# Tuning a Minibinder Against a DsrE Family Protein

The target was a DsrE family protein from Bacillota: MSNKVLIIIATGEKEKALTGFFFAINSLKNEWFESVKVVLMGPSENLMANNQELQELTSDIFKYESPFACRFIAENNGLSENLVGQGYEVEYVGPIIATFIKAGYLPMVY

The starting design was an 85-residue minibinder: NNLEESLEAKRQADEVLEINKKYGKNSDVYDYGKYFDWAYGKAMEHIKKGGEEDKKKAKEYVHMQKLGLKMMEKALAKFLRKLFQ

Backbone model:
């Protein structure tokens, strides 16, 4: 079983997105895994760009890891400047996800 | 120039890997290094072909190369800070 986790947050649902973020944050804070990486890919990008409460609840993530956000979705929905301003790495994430899975990261999708 | 940028990023990535090896092999550095290597290979593939579309694609892969290097550097810095604190 891999000791490295890739958390993909795709949902547009607030509670599910928070669950994914809190798992990532607690995993990083408590060092449950060797490595934790976080990628926003889907409706979650619009959710995090437009919901100040969620931004505040999840801001601790930036103390540990800068999450990625899918550039294709961010640009198509006009979210790139907002997400970059929060601290996200807005990039084409397909090759990033593939690289980490091939490196043994266990994907978890929310 | 795409070739100059790609080769410079490669030199810097190699330096990061040498430092990482010296201090106990942080896996995040190597995992971002795999992304870097993939992007480097793709960049060089298109640089070698040299067409106008290849020049555009090479620029995109050099960007990904530089992202890989940036993330390798951040991972190394975090690792060294923790190691010496």
């Amino acid at each position: 079983m891999s000791n490295k986790v890739l958390i993909i947050i795709a949902t547009g649902e607030k509670e599910k997105a928070l669950t994914g973020f809190f798992f990532a944050i607690n995993s990083l804070k408590n060092e449950w895994f060797e490595s934790v990486k976080v990628v926003l890919m889907g409706p979650s990008e619009n959710l995090m760009a437009n919901n100040q409460e969620l931004q505040e609840l999840t801001s601790d993530i930036f103390k540990y890891e800068s999450p990625f956000a899918c550039r294709f979705i961010a640009e198509n929905n006009g979210l790139s400047e907002n997400l970059v301003g929060q601290g996200y790495e807005v990039e084409y994430v397909g090759p990033i996800i593939a690289t980490f899975i091939k490196a043994g990261y266990l994907p978890m999708v929310y | 120039n795409n070739l100059e940028e790609s080769l410079e990023a490669k030199r810097q990535a190699d330096e990061v890997l040498e430092i990482n090896k010296k201090y106990g092999k942080n896996s995040d550095v190597y995992d971002y290094g795999k992304y870097f290597d993939w992007a480097y290979g793709k960049a060089m593939e298109h640089i070698k072909k040299g067409g106008e579309e290849d020049k555009k694609k090479a620029k995109e892969y050099v960007h990904m190369q530089k992202l890989g290097l940036k993330m390798m550097e951040k991972a190394l810095a975090k690792f060294l800070r923790k190691l010496f604190q």

All structures and binding outcomes described here were computed, not measured.

The site combined a nonpolar patch with a charged rim. From binder helix 2, Y32, Y35 and W38 covered target F68, P95, I96, T99 and F100, while binder D28 and D31 paired with target K37 and K4. From helix 3, L67 and M71 rested on target F68, binder H63 met target E91, and binder K70 and K74 paired with target E89.

## 1. D28R and K78R

Binder D28 formed a salt bridge with target K37 and hydrogen bonds with S35 and Y105, while binder K78 grazed target Y64 and E65. Modeling suggested that, upon mutation of both to arginine, the binder lost much of its affinity. No reliable binding mode emerged. Reversing the charge beside target K37 was a plausible cause, although this variant did not separate the mutations.

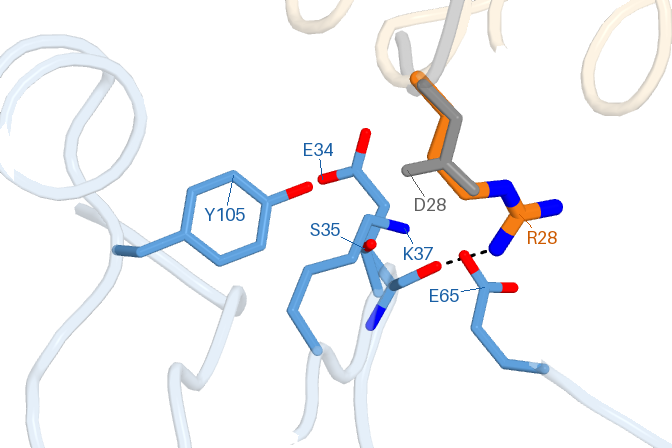
D28R near target S35, K37, E65 and Y105, with the old side chain gray, the new one orange and target residues blue. Throughout, dashed lines are the polar contacts of just the one model drawn; only those that persist from model to model count as bonds in the text.

## 2. D28R, Y35N and W38L

Here D28R was combined with mutations of binder Y35, which lay against target P95, I96 and T99, and binder W38, which also touched P95. Recognition was predicted to deteriorate sharply, and the binder could not be placed with confidence. Charge repulsion and the loss of aromatic surface may both have contributed.

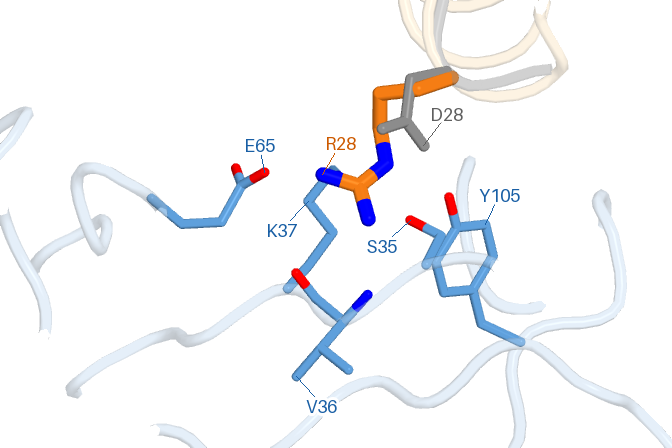
D28R, overlaid on the earlier pose, near target S35, K37, E65 and Y105.

## 3. Y35H

This mutation changed only the binder ring covering target P95, I96 and T99. With histidine in place, the binder was expected to bind far more loosely, and its position became uncertain. The smaller, more polar ring probably covered this largely nonpolar surface poorly.

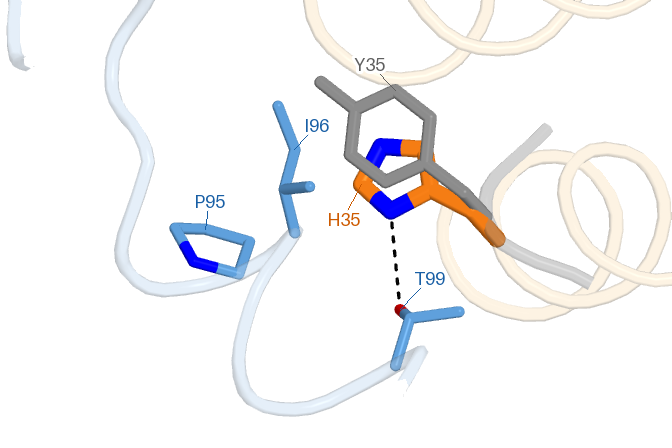
Y35H beside target P95, I96 and T99.

## 4. D28T

Threonine replaced the binder carboxylate that engaged target S35, K37 and Y105. Modeling indicated a large loss of affinity, with no well-defined complex. A neutral, branched side chain cannot form a salt bridge, so the result suggested that aspartate's charge or shape mattered here.

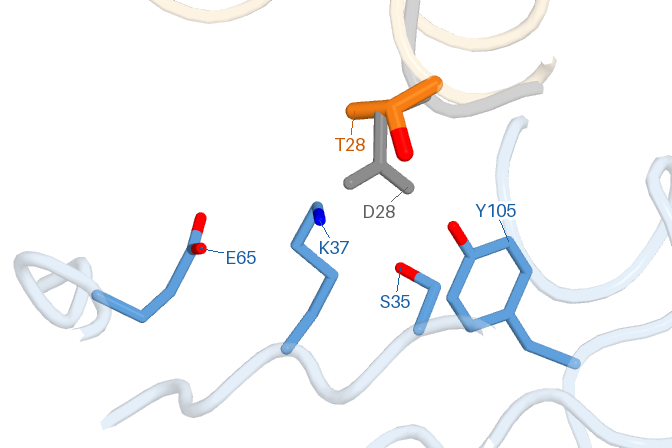
D28T beside target S35, K37, E65 and Y105.

## 5. Y35T and W38V

Small, branched residues replaced both binder aromatics around target P95. Predicted recognition deteriorated severely, leaving no dependable contacts to inspect. Threonine and valine offer less surface and are less suited to helices, and either effect could have been responsible.

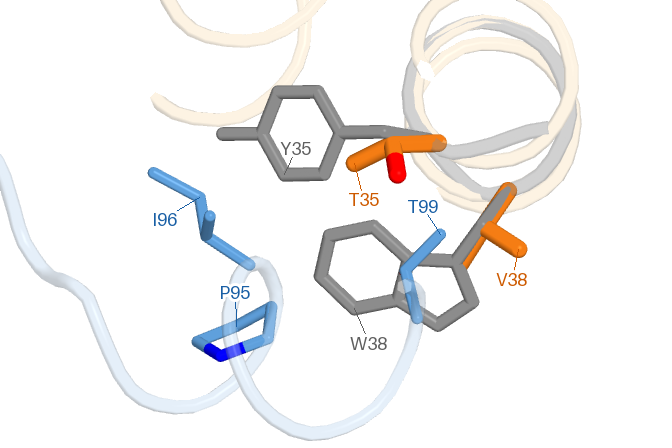
Y35T and W38V, overlaid on the earlier pose, near target P95, I96 and T99.

## 6. Y32F and L67M

Binder Y32 lay against target K37, F68 and F100, and binder L67 against target F68 and E91. Once both were replaced, the binder was predicted to bind more loosely. Its F32 kept the same partners, whereas M67 touched target E91 and I96 but not F68. Either the missing hydroxyl or the shifted packing might explain the decline.

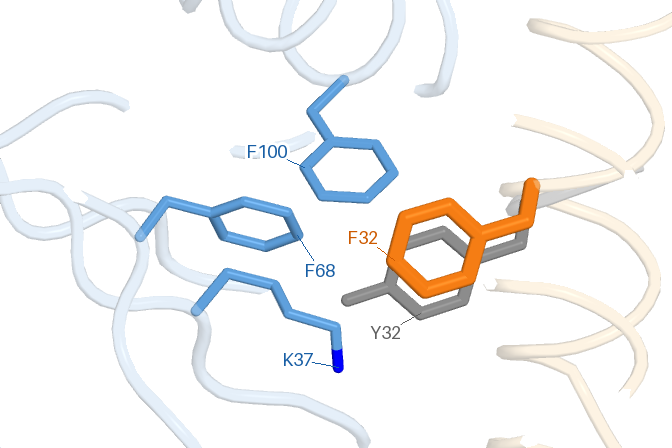
Y32F among target K37, F68 and F100.

## 7. D28N and Y35M

These mutations removed the binder's charge facing target K37 and its ring over target P95, I96 and T99. Modeling suggested that affinity fell steeply. No convincing complex formed, consistent with the single mutations at both positions, though neither could be blamed separately here.

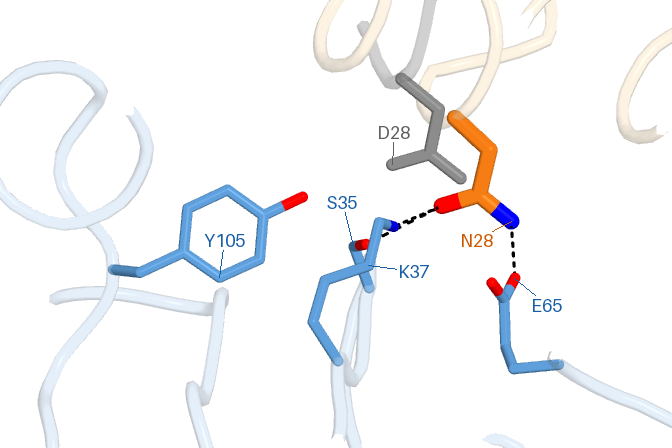
D28N near target S35, K37, E65 and Y105.

## 8. D31Y

Binder D31 paired with target K4, touched F100 and Y105, and hydrogen-bonded to Y105. With tyrosine substituted, recognition was expected to deteriorate greatly. The binder had no trustworthy placement, perhaps because the ring both removed a salt bridge and crowded its neighbors. The starting design remained the current lead.

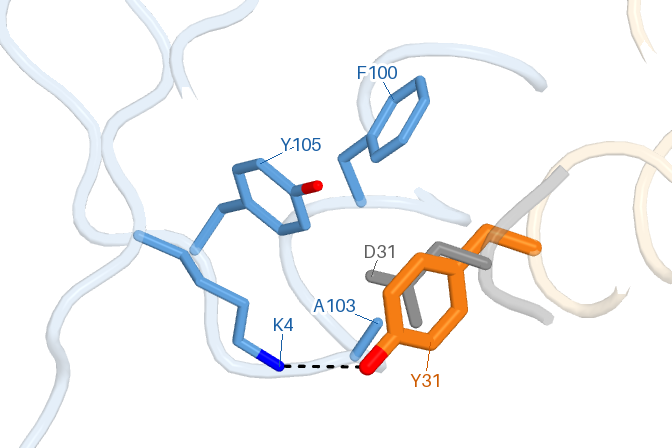
D31Y near target K4, F100, A103 and Y105.

## 9. H63R, G68A and L76I

Binder H63 hydrogen-bonded to target E91, while binder G68 and L76 made no persistent target contact. With all three mutations, the binder was predicted to bind more tightly, and this variant became the current lead. Its R63 formed a salt bridge with E91, despite lying near positively charged target R71. A68 and I76 still made no lasting contact. The new ion pair may have helped, as may the greater helix propensity of alanine over glycine.

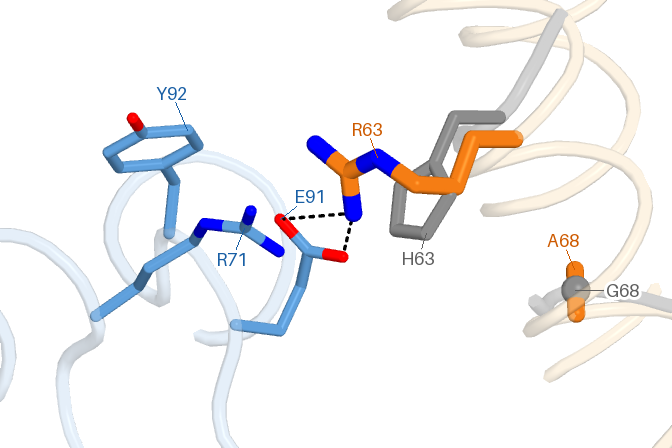
H63R and G68A, shown with target R71, E91 and Y92.

## 10. R63A

This mutation truncated the binder arginine paired with target E91. Modeling pointed to a large loss of affinity, and no clear binding mode remained. Because nothing else changed, the result implicated the R63 side chain, probably through its salt bridge.

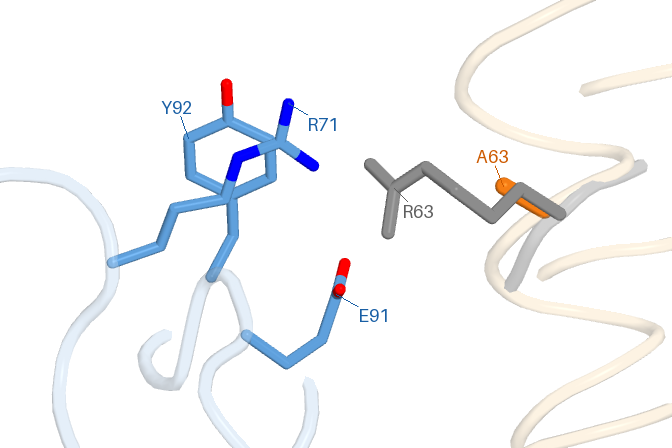
R63A near target R71, E91 and Y92.

## 11. D31E, W38Y and R63E

In the current lead, D31 paired with target K4, W38 touched target P95, and R63 paired with target E91. Recognition was predicted to worsen drastically when all three changed, and the interface could not be resolved. Placing an acid opposite E91 was a likely liability, but the longer side chain at binder position 31 and the smaller ring at 38 could also have mattered.

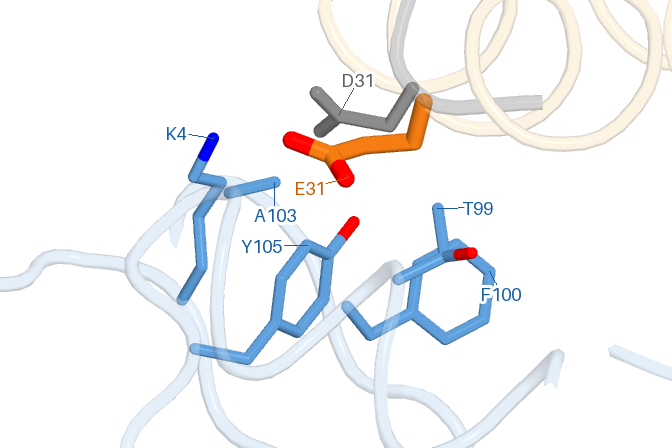
D31E, overlaid on the earlier pose, near target K4, F100 and Y105.

## 12. M64R

Binder M64, on helix 3, only brushed target E91 and Y92. Once arginine replaced it, the binder was expected to bind more tightly, and the mutation was carried forward. R64 lay against target Y92, a favorable pairing of arginine with an aromatic ring. This apparently outweighed the new proximity of binder E60 to like-charged target E91.

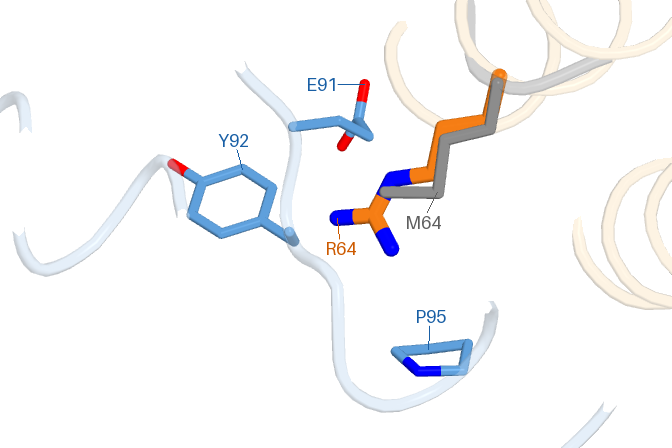
M64R beside target E91, Y92 and P95.

## 13. D28N and K34E

Binder D28 paired with target K37, while binder K34 skimmed target T99 and A103. Modeling suggested that the double mutant lost much of its affinity, and its orientation was uncertain. Like every earlier replacement of D28, asparagine removed the negative charge, a likely common cause, although K34E may have added to the loss.

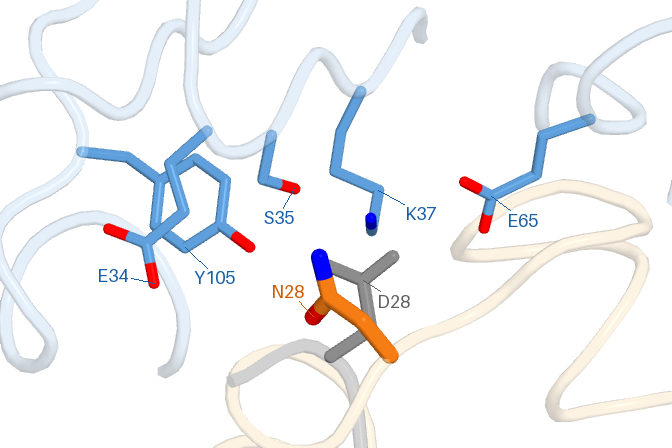
D28N, overlaid on the earlier pose, near target S35, K37, E65 and Y105.

## 14. K34L and K78R

Binder K34 lightly touched target T99 and A103, and binder K78 now hydrogen-bonded to the backbone of target Y64. With both mutations, recognition was predicted to improve, making this variant the current lead. Its L34 remained marginal, but R78 lay against target E65 and formed a salt bridge with it. Binder D28 also ceased to sit close to that acid. Better charge pairing was a reasonable explanation, though neither mutation was tested alone. The result further suggested that D28R had caused the loss in variant 1.

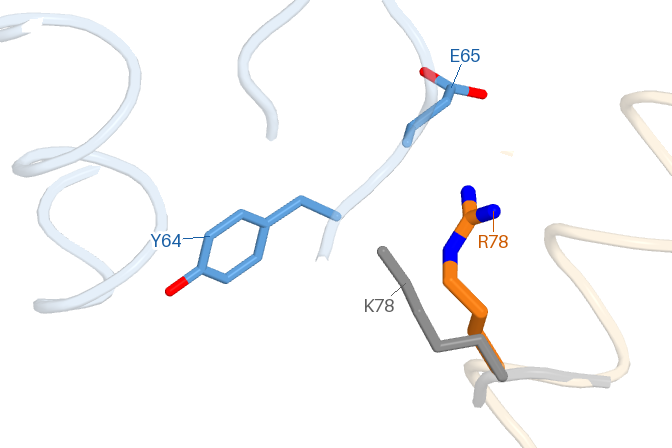
K78R beside target Y64 and E65.

## 15. N1S, Y30S and I47L

Binder N1 lay in a loop, and Y30 and I47 in helix 2; none consistently touched the target. Once they were mutated, the binder was predicted to bind far more loosely, with no reliable arrangement. The contacts did not explain this, though the binder's own fold may have been disturbed.

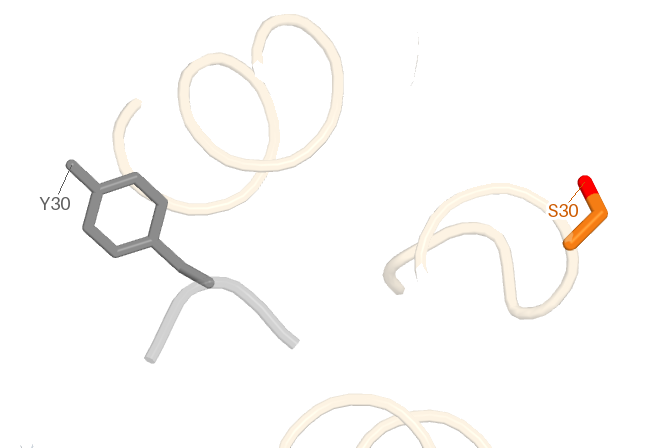
Y30S, overlaid on the earlier pose, with no target residue near enough to draw.

## 16. Y32V, L34H and R63Q

Binder Y32 nestled among target K37, E65, F68 and F100 and hydrogen-bonded to E65. Binder L34 grazed target T99 and A103, and binder R63 paired with target E91. Modeling indicated a severe loss of affinity upon the triple mutation, and no credible complex emerged. Removing aromatic packing and a salt bridge together was probably costly, but the individual effects remained unknown.

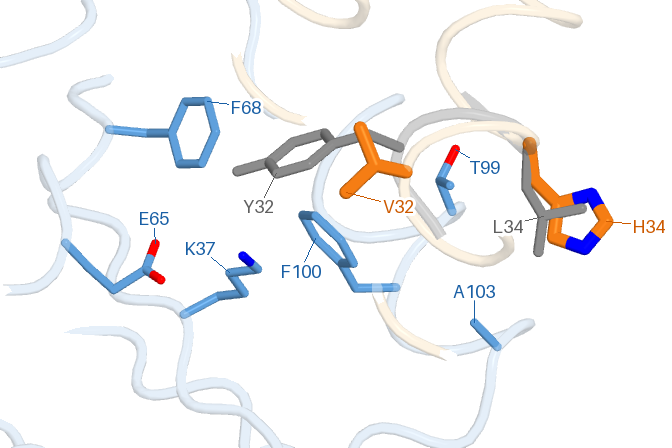
Y32V and L34H near target K37, E65, F68, T99, F100 and A103.

## What the target wants from a binder

The best design overall was variant 14: NNLEESLEAKRQADEVLEINKKYGKNSDVYDYGLYFDWAYGKAMEHIKKGGEEDKKKAKEYVRRQKLALKMMEKAIARFLRKLFQ

It carried K34L, H63R, M64R, G68A, L76I and K78R. Its predicted binding was far better than that of the starting design, and its interface was modeled with confidence.

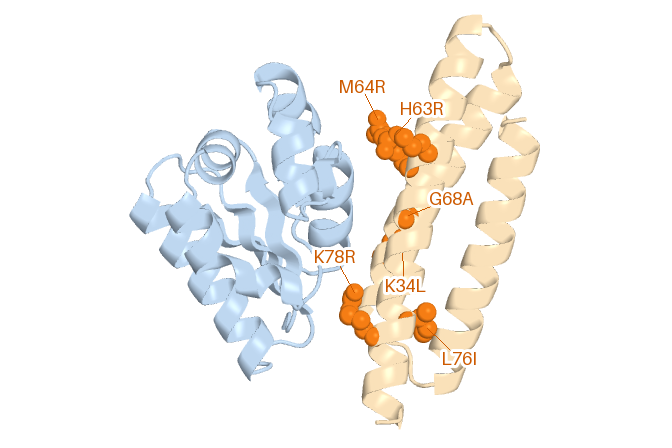
The final complex, with the target pale blue, the binder pale orange and side chains that differ from the start as orange spheres.

On binder helix 2, the predictions favored aspartates at 28 and 31, facing target K37 and K4, and tyrosine at 35, covering target P95, I96 and T99. Single mutations supported each choice. Keeping binder Y32 and W38 was also favored, although these were changed only in combinations.

On helix 3, they favored long, positive side chains: R63 opposite target E91, R64 against target Y92 and, less certainly, R78 opposite target E65. Binder K70 and K74, paired with target E89, and binder K82, paired with target E31, fitted this pattern but were never varied.

The predictions argued against neutralizing or reversing the charges at binder positions 28, 31 and 63, shrinking the interface aromatics, or assuming that residues outside the interface could be changed freely.